Fitting a helical minibinder to a Bacteroidales porin family protein

The chemical problem at this site was how to cover a largely greasy surface that also carries polar groups. Aliphatic and aromatic side chains from the target's strands and a neighbouring helix lie among threonine and serine hydroxyls and exposed backbone, and a binder must bury the former without leaving the latter short of hydrogen bonds. The target was a porin family protein from Bacteroidales, possibly just one domain of it, and the binder was a 63-residue minibinder. All structures and binding outcomes described here were computed, not measured.

Target sequence: MKKIIILSLFSLVSSLAMSQEAQAKNGTSAAEIIANILSNTGGGYSYDTDGNGQSQGFWVSTGYTFHVDEKLAVSPRLVYNWDNFSCDGGYSAEYKSLRVPVRADYSLVNNGTFGVGAYGGMDAEKIMRVSNNSYDSNVRPVQCSVFAGASMRIANRISANVGYRVGLLSFYKDGTGRNKGFEFSFNF

Starting binder sequence: DKMGDLILGLIGNQIKTKLALFEVIEKREKGEDEEEVDKEEKEVFDTSAKINAYYIKEILKLN

Modelled complex:
């Protein structure tokens, strides 16, 4: 795993440990820490293409939000992702991956109950297993992507996100196509 | 795939904690005894903290 992935994981793990310790001593501080965690906890769906094939992904996530100021926040996340890939000729495969995104959110509208913002960031991803074995050795095990999108907070607790994610590397070692597509998620 | 399993477990515990807190919020809105509801909330946090500590400790061992 790359050093950046390990550092992001360590920061998230350290934040979770601090939340537990504060909860044991002082409920008020623990509640803020937990809210910063739970605002990143949820799941999503993606639809991607590399020009030759298509994949649909489902993921679950958690993370921690660092508030830079009243409008800007930065959130490292951990994502467990499951994709189905298919291409011309009827080939299909399933693969699982871990992602470590770093996401920045900028608040555009916030009236306490409702919010709208923009987000962007980058992630690193490790592909752990490809189920059909046909092309395991040809898939790049480490991927990097950038993403951007819009977020909406509904009912003062649920956020909905829509975005676009672009791979920085070709998905296959000997391919030229980069994955790109839409992502949709909810944090509840 | 030890790291993947641990991360999935940690994420799963966060989801369970959110669901348990929704139940506490519902009881508070129904007007149940505030001291009893506060006690239940603390128990949800304490249980979550123990499980998080387990996963975090195991993840750090793989570091």
């Amino acid at each position: 795993m790359k050093k950046i992935i390990i550092l992001s994981l360590f920061s998230l793990v350290s934040s979770l440990a601090m939340s537990q310790e504060a909860q044991a001593k002082n409920g008020t501080s623990a509640a803020e820490i937990i809210a910063n965690i739970l605002s990143n906890t949820g799941g999503g769906y993606s639809y991607d293409t590399d020009g030759n094939g298509q994949s649909q992904g489902f993921w679950v996530s958690t993370g921690y939000t660092f508030h830079v100021d009243e409008k800007l926040a930065v959130s490292p996340r951990l994502v467990y992702n499951w994709d189905n890939f298919s291409c011309d000729g009827g080939y299909s495969a399933e693969y699982k991956s871990l992602r470590v995104p770093v996401r920045a959110d900028y608040s555009l509208v916030n009236n306490g109950t409702f919010g709208v913002g923009a987000y962007g960031g980058m992630d690193a991803e490790k592909i752990m297993r490809v189920s059909n074995n046909s092309y395991d050795s040809n898939v790049r095990p480490v991927q990097c992507s950038v993403f951007a999108g819009a977020s909406m907070r509904i009912a003062n607790r649920i956020s909905a996100n829509v975005g676009y994610r672009v791979g920085l590397l070709s998905f296959y070692k000997d391919g030229t196509g980069r994955n790109k597509g839409f992502e949709f998620s909810f944090n509840f | 795939d030890k790291m993947g399993d641990l991360i999935l477990g940690l994420i799963g515990n966060q989801i369970k904690t959110k669901l348990a807190l929704f139940e506490v919020i519902e009881k508070r809105e129904k007007g149940e005894d505030e001291e009893e509801v506060d006690k239940e909330e603390k128990e949800v946090f304490d249980t979550s903290a123990k499980i998080n500590a387990y996963y975090i400790k195991e993840i750090l061992k793989l570091n």

In the starting model, the binder's first helix lay across the strands. Its Ile7 touched the target's Leu78 and Leu98, its Leu8 touched Tyr80, and its Ile11 covered Val60, Ser61 and Thr62. Further along, binder Lys18 hydrogen bonded to the target backbone, and binder Phe22 rested against Arg157 and Phe188. The second helix ran beside the target's N-terminal region. Each variant was built from, and compared with, the best design up to that point, which I call the parent.

Predicted affinity after F45R stood above that of the parent. Position 45, on the binder's second helix, had presented a phenylalanine to the target's helical Ile34, and arginine leaned on the same residue. Arginine can pack with its aliphatic stem while leaving its charged tip in solvent, but the contacts showed no new partner and did not explain the gain. The substitution was carried forward.

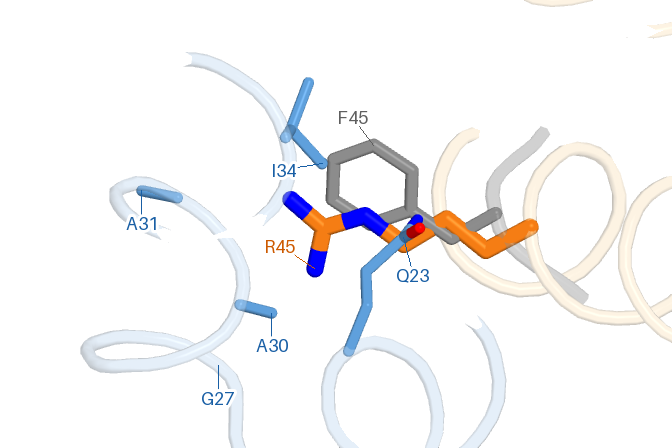
F45R beside target Ala30, Ala31 and Ile34, with the old side chain in gray, the new one in orange and the target's residues in blue. Throughout, dashed lines are the polar contacts of just the one model drawn; the discussion ignores those that don't recur across predictions.

Modeling suggested that, upon Q14N, the binder gained affinity for the target. Gln14, on the first helix, had lain against the target's Thr41 and Thr62. Asparagine, a methylene shorter, touched Leu38 and Thr62 and formed a hydrogen bond to the latter. The pose shifted too: binder Ile15 picked up Thr41, while binder Lys18 let go of Leu38 and the Thr41 backbone and bonded to the backbone of Ser39. The shorter amide probably met the threonine at a better distance, though the rearrangement may have contributed. Asn14 stayed.

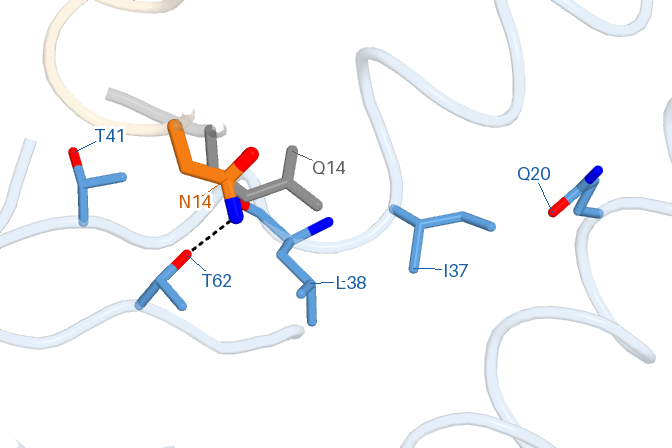
Q14N with target Ile37, Leu38, Thr41 and Thr62.

It seemed that S48A left predicted affinity about where it was. Ser48, on the second helix, had only grazed the target's Ala35, and alanine made no lasting contact. Removing a hydroxyl with so little to do apparently mattered little, and the parent was kept.

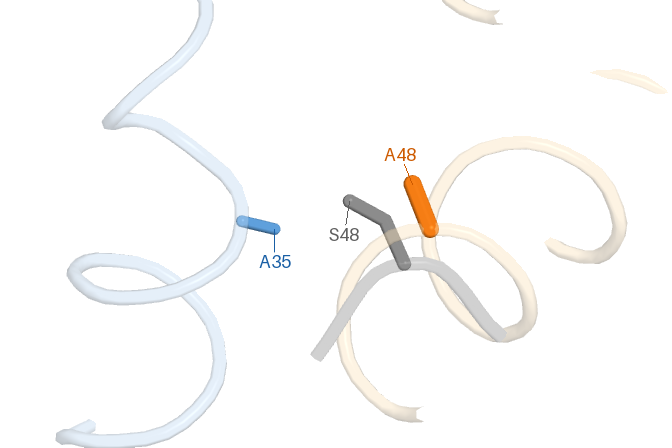
S48A near target Ala35.

With L10W, D46K and N63L together, the binder was predicted to underperform the parent by a wide margin, and it could not be placed reliably on the target. In the parent, Leu10 on the first helix had packed against the target's Leu38, Asp46 on the second had no regular partner, and the terminal Asn63 just brushed the target's Ile6. A bulky indole in place of an interface leucine was a plausible culprit, but the charge reversal and the greasier terminus came with it, so the cause could not be assigned. All three were dropped.

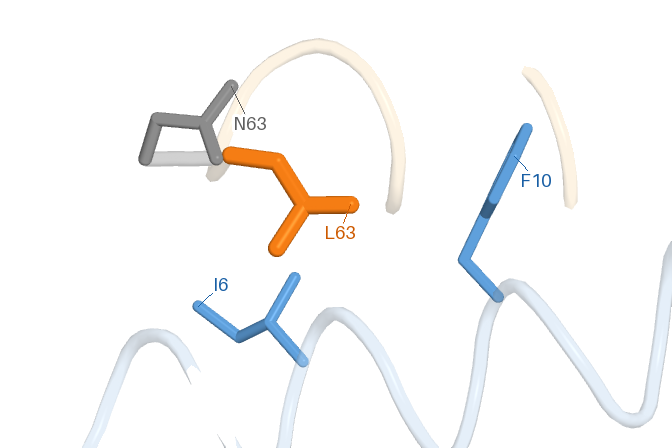
N63L near target Ile6 and Phe10, with the variant laid onto the earlier design's pose.

For I11F, the prediction in brief was much worse binding. Binder Ile11 had sat on the strands against the target's Val60, Ser61, Thr62 and Val79, and with phenylalanine no dependable binding mode emerged. The ring is amply hydrophobic, so I suspected shape: a large, flat group may not fit where a compact, branched one had nestled. Isoleucine remained.

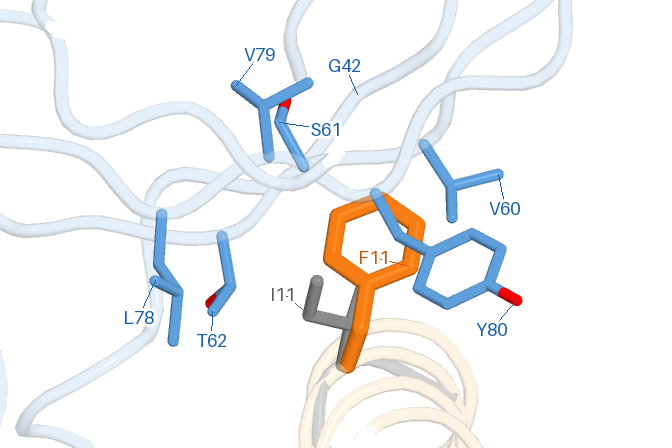
I11F over target Val60, Ser61, Thr62 and Val79, with the variant laid onto the earlier design's pose.

Against the target, the I11V variant was predicted to perform far worse than the parent. Valine keeps isoleucine's beta branch and lacks only one carbon, yet the model no longer settled on a trustworthy complex. That carbon may be needed to reach the strand surface around the target's Val60 and Thr62. With both a larger and a smaller hydrophobe faring badly, the position appeared to demand a close fit, and the parent stood.

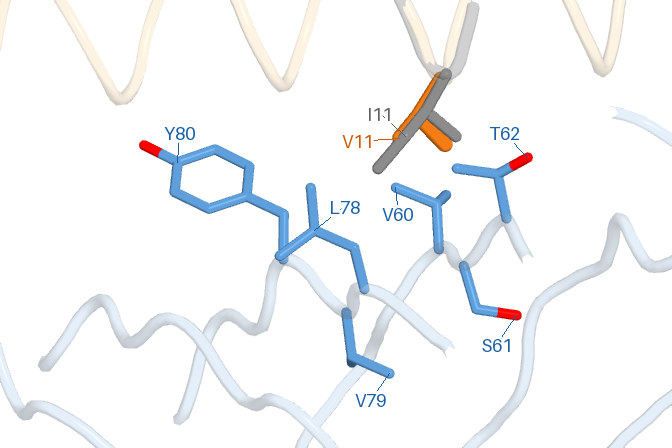
I11V with target Val60, Ser61, Thr62 and Val79.

Computed affinity after K18M fell far below that of the parent. Lys18, on the first helix, had packed against the target's Phe188 and hydrogen bonded to the backbone of both Ser39 and Phe188, tying a residue near the target's N-terminal helix to its very C-terminus. Methionine has a similar reach but neither the charge nor a side-chain donor, and the variant's placement was uncertain. The ammonium group therefore seemed to be the essential part, and lysine was retained.

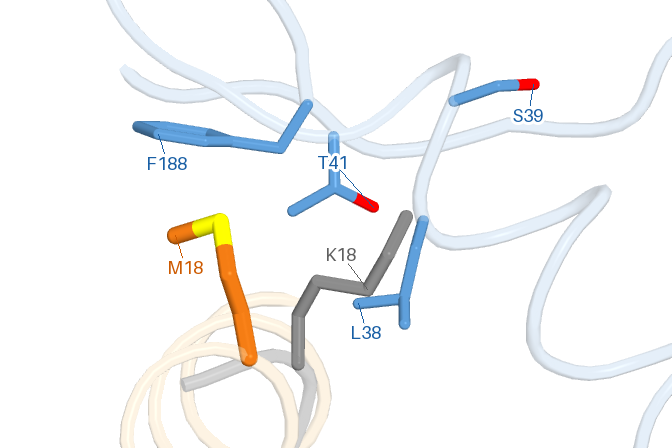
K18M with target Leu38, Ser39, Thr41 and Phe188.

The models indicated that, upon I15L, the binder retained its affinity for the target. Both isomers packed from the first helix against the target's Thr41 and Val60. The pose moved, and binder Lys18 traded its bond to Ser39 for bonds to the Leu38 and Thr41 backbone, also regaining its packing on Leu38. Position 15 apparently tolerated either branching pattern, and the lysine could use more than one set of acceptors. With nothing gained, Ile15 stayed.

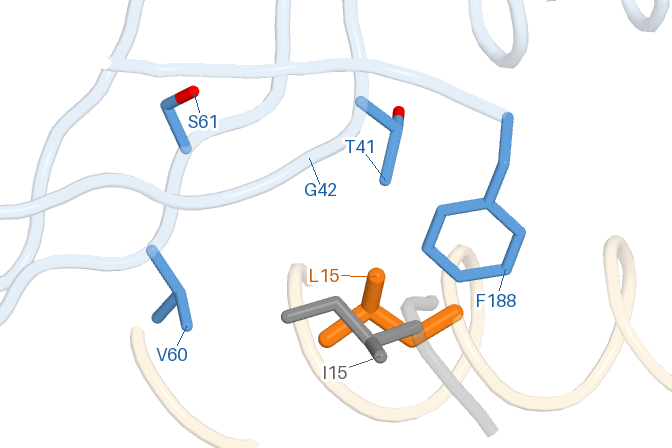
I15L with target Thr41, Val60 and Phe188.

I11T appeared to leave predicted affinity much lower. Threonine is about the size of valine with a hydroxyl replacing one methyl, and in principle it might have paired with the target's Ser61 or Thr62. No credible docked arrangement resulted, however. It probably shared valine's shortfall in reach while adding a polar group that is costly to bury, and it too was discarded.

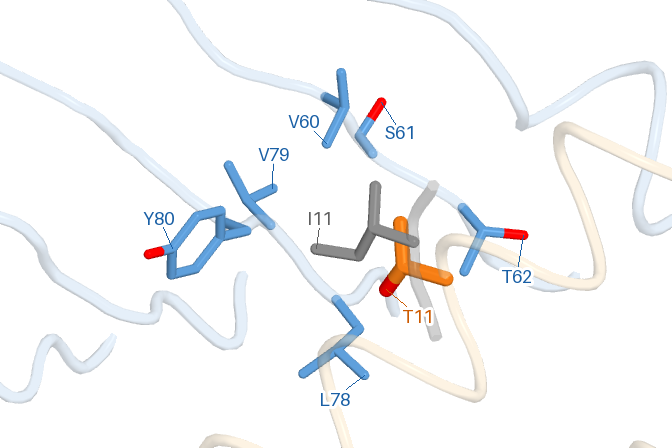
I11T with target Val60, Ser61, Thr62 and Val79.

Assessed with I7V, L19M and R45Y together, the binder outperformed the parent in the prediction. Val7 kept isoleucine's contact with the target's Leu98, and position 19 had no persistent partner as leucine or methionine. Arg45 by then only skimmed the target's Asn36, whereas tyrosine packed on Ala31 and Ile34. The pose also shifted, bringing binder Leu10 onto Thr62 and binder Asn14 onto Thr41. Binder Ile15 lost Thr41, and Lys18 moved a backbone bond from Ser39 to Leu38. A ring lying on the target helix, with a hydroxyl available to solvent, was an appealing explanation, but no variant isolated it. All three substitutions went forward.

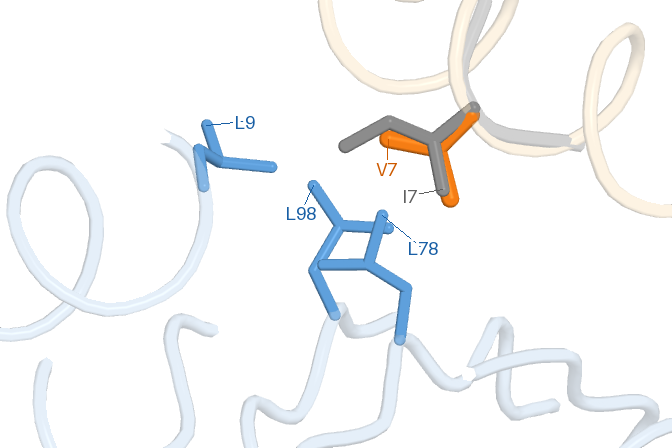
I7V with target Leu9, Leu78 and Leu98.

The verdict on S48A in this new parent was likely better binding, according to the model. Ser48 now lay at the edge of the target's Ile34, and alanine packed properly against it. A methyl suits an aliphatic neighbour better than a hydroxyl does, and alanine also favors helix. The same substitution had been neutral when the position faced Ala35, so its value seemed to depend on the shifted pose. Ala48 joined the parent.

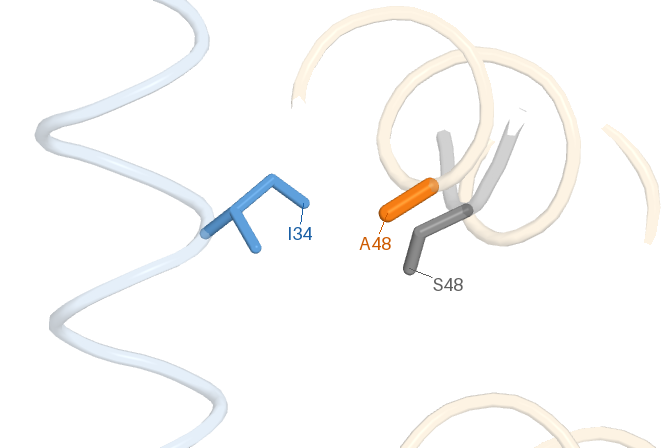
S48A beside target Ile34.

The variant combining L10K, I25M and A48I was predicted to perform far worse against the target than the parent. Binder Leu10 had been packing on Thr62, Ile25 had made glancing contact with Arg157, and Ala48 had sat against Ile34. The variant had no well-defined position on the target. A charge brought into the interface at 10 or crowding at 48 could each have been responsible, and an effect at 25 could not be excluded. None was kept.

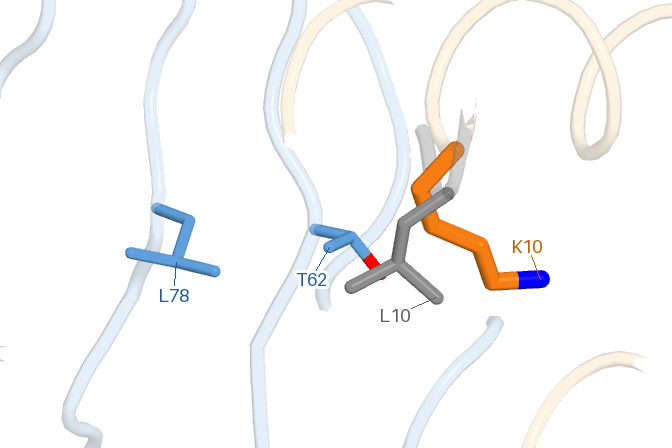
L10K near target Thr62 and Leu78, with the variant laid onto the earlier design's pose.

Modeled affinity after K42Q stood level with that of the parent. Lys42, on the second helix, had no consistent contact, while glutamine hydrogen bonded to the backbone of the target's Gly27, in a loop. A bond at the exposed rim may do little more than replace one to water, which would explain the lack of benefit. Lysine stayed.

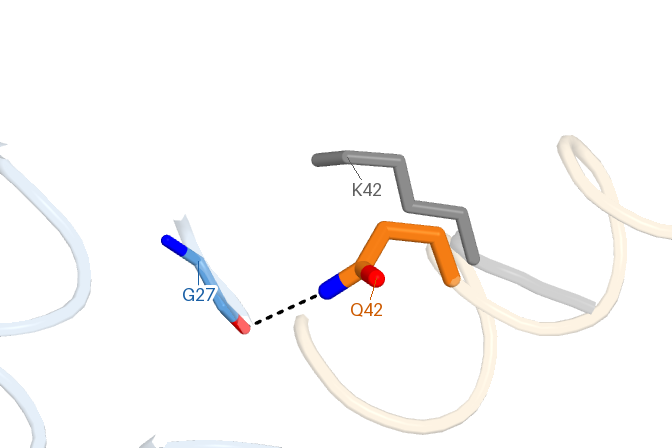
K42Q near target Gly27.

Modeling suggested that, upon V7K, I25V and N52I together, the binder lost much of its affinity for the target, and the complex could not be modeled with confidence. Binder Val7 had rested on the target's Leu98, while Ile25 lay at the margin of Arg157 and Asn52 lightly touched Ile34 and Ile37. Putting a lysine against a leucine looked the least favorable change chemically, although the three effects could not be separated. The parent was unchanged.

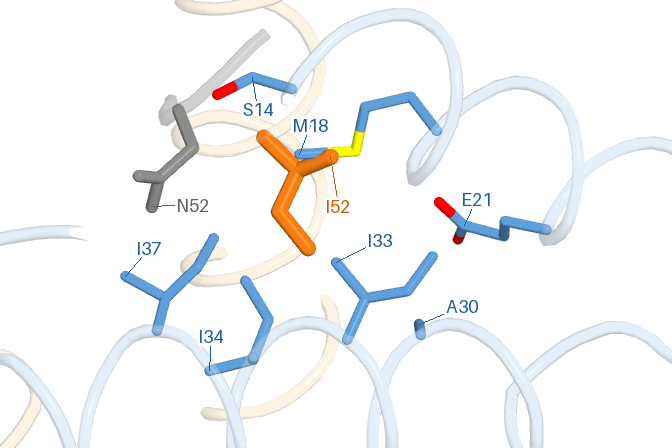
N52I near target Ile33, Ile34 and Ile37, with the variant laid onto the earlier design's pose.

It seemed that L60V left computed affinity essentially unchanged. Binder Leu60, near the end of the second helix, had no stable contact in the parent, and valine only brushed the target's Leu9 and Val13. This end of the binder apparently contributed little in this pose, and the substitution was not adopted.

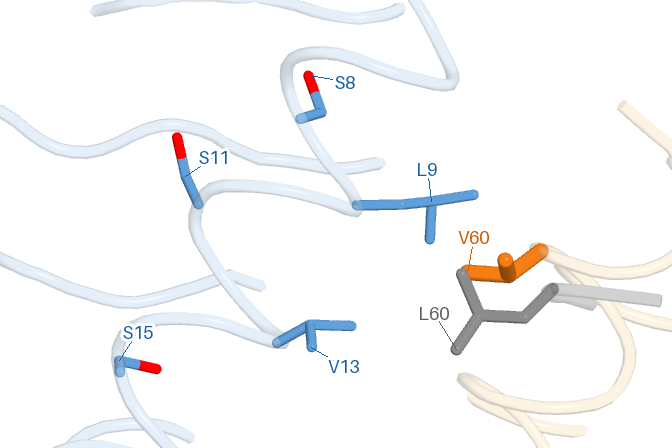
L60V near target Leu9 and Val13.

The best design overall carried I7V, Q14N, L19M, F45Y (by way of arginine) and S48A. It was predicted to bind far better than the starting design, with a confidently modeled interface.

Final binder sequence: DKMGDLVLGLIGNNIKTKMALFEVIEKREKGEDEEEVDKEEKEVYDTAAKINAYYIKEILKLN

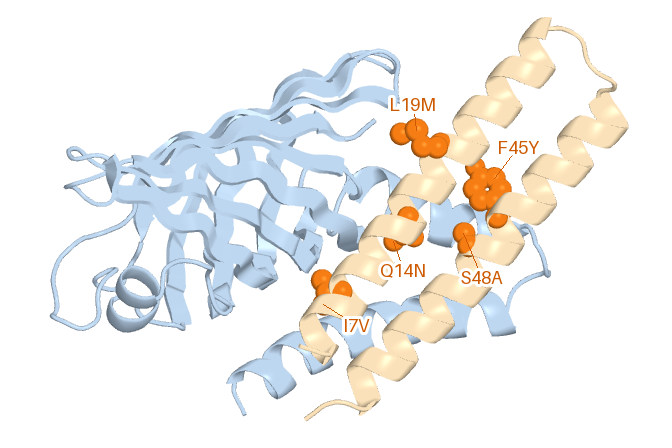
The final complex, with the target in pale blue, the binder in pale orange and the side chains that differ from the start as orange spheres.

The predictions favored a binder whose first helix matched the strands closely in both shape and polarity. They wanted isoleucine at 11 over the target's Val60, Ser61, Thr62 and Val79, asparagine at 14 to hydrogen bond with Thr62, and lysine at 18 to engage the backbone of Leu38, Thr41 and Phe188. Around these, the best model placed binder Met3 and Val7 on Leu98, Leu8 on Tyr80 and Trp82, Leu10 on Thr62, and Phe22 on Arg157 and Phe188, while either isoleucine or leucine served at 15. On the second helix, it covered the target's Ile34 with tyrosine at 45 and small alanines at 48 and 49.

The predictions argued most clearly against making position 11 aromatic, shorter or polar, and against removing the amine at 18. Lysine at 7 or 10, tryptophan at 10 and isoleucine at 48 or 52 were also suspect, though each was seen only alongside other substitutions. New contacts at the rim, from positions 42 and 60, brought no predicted gain.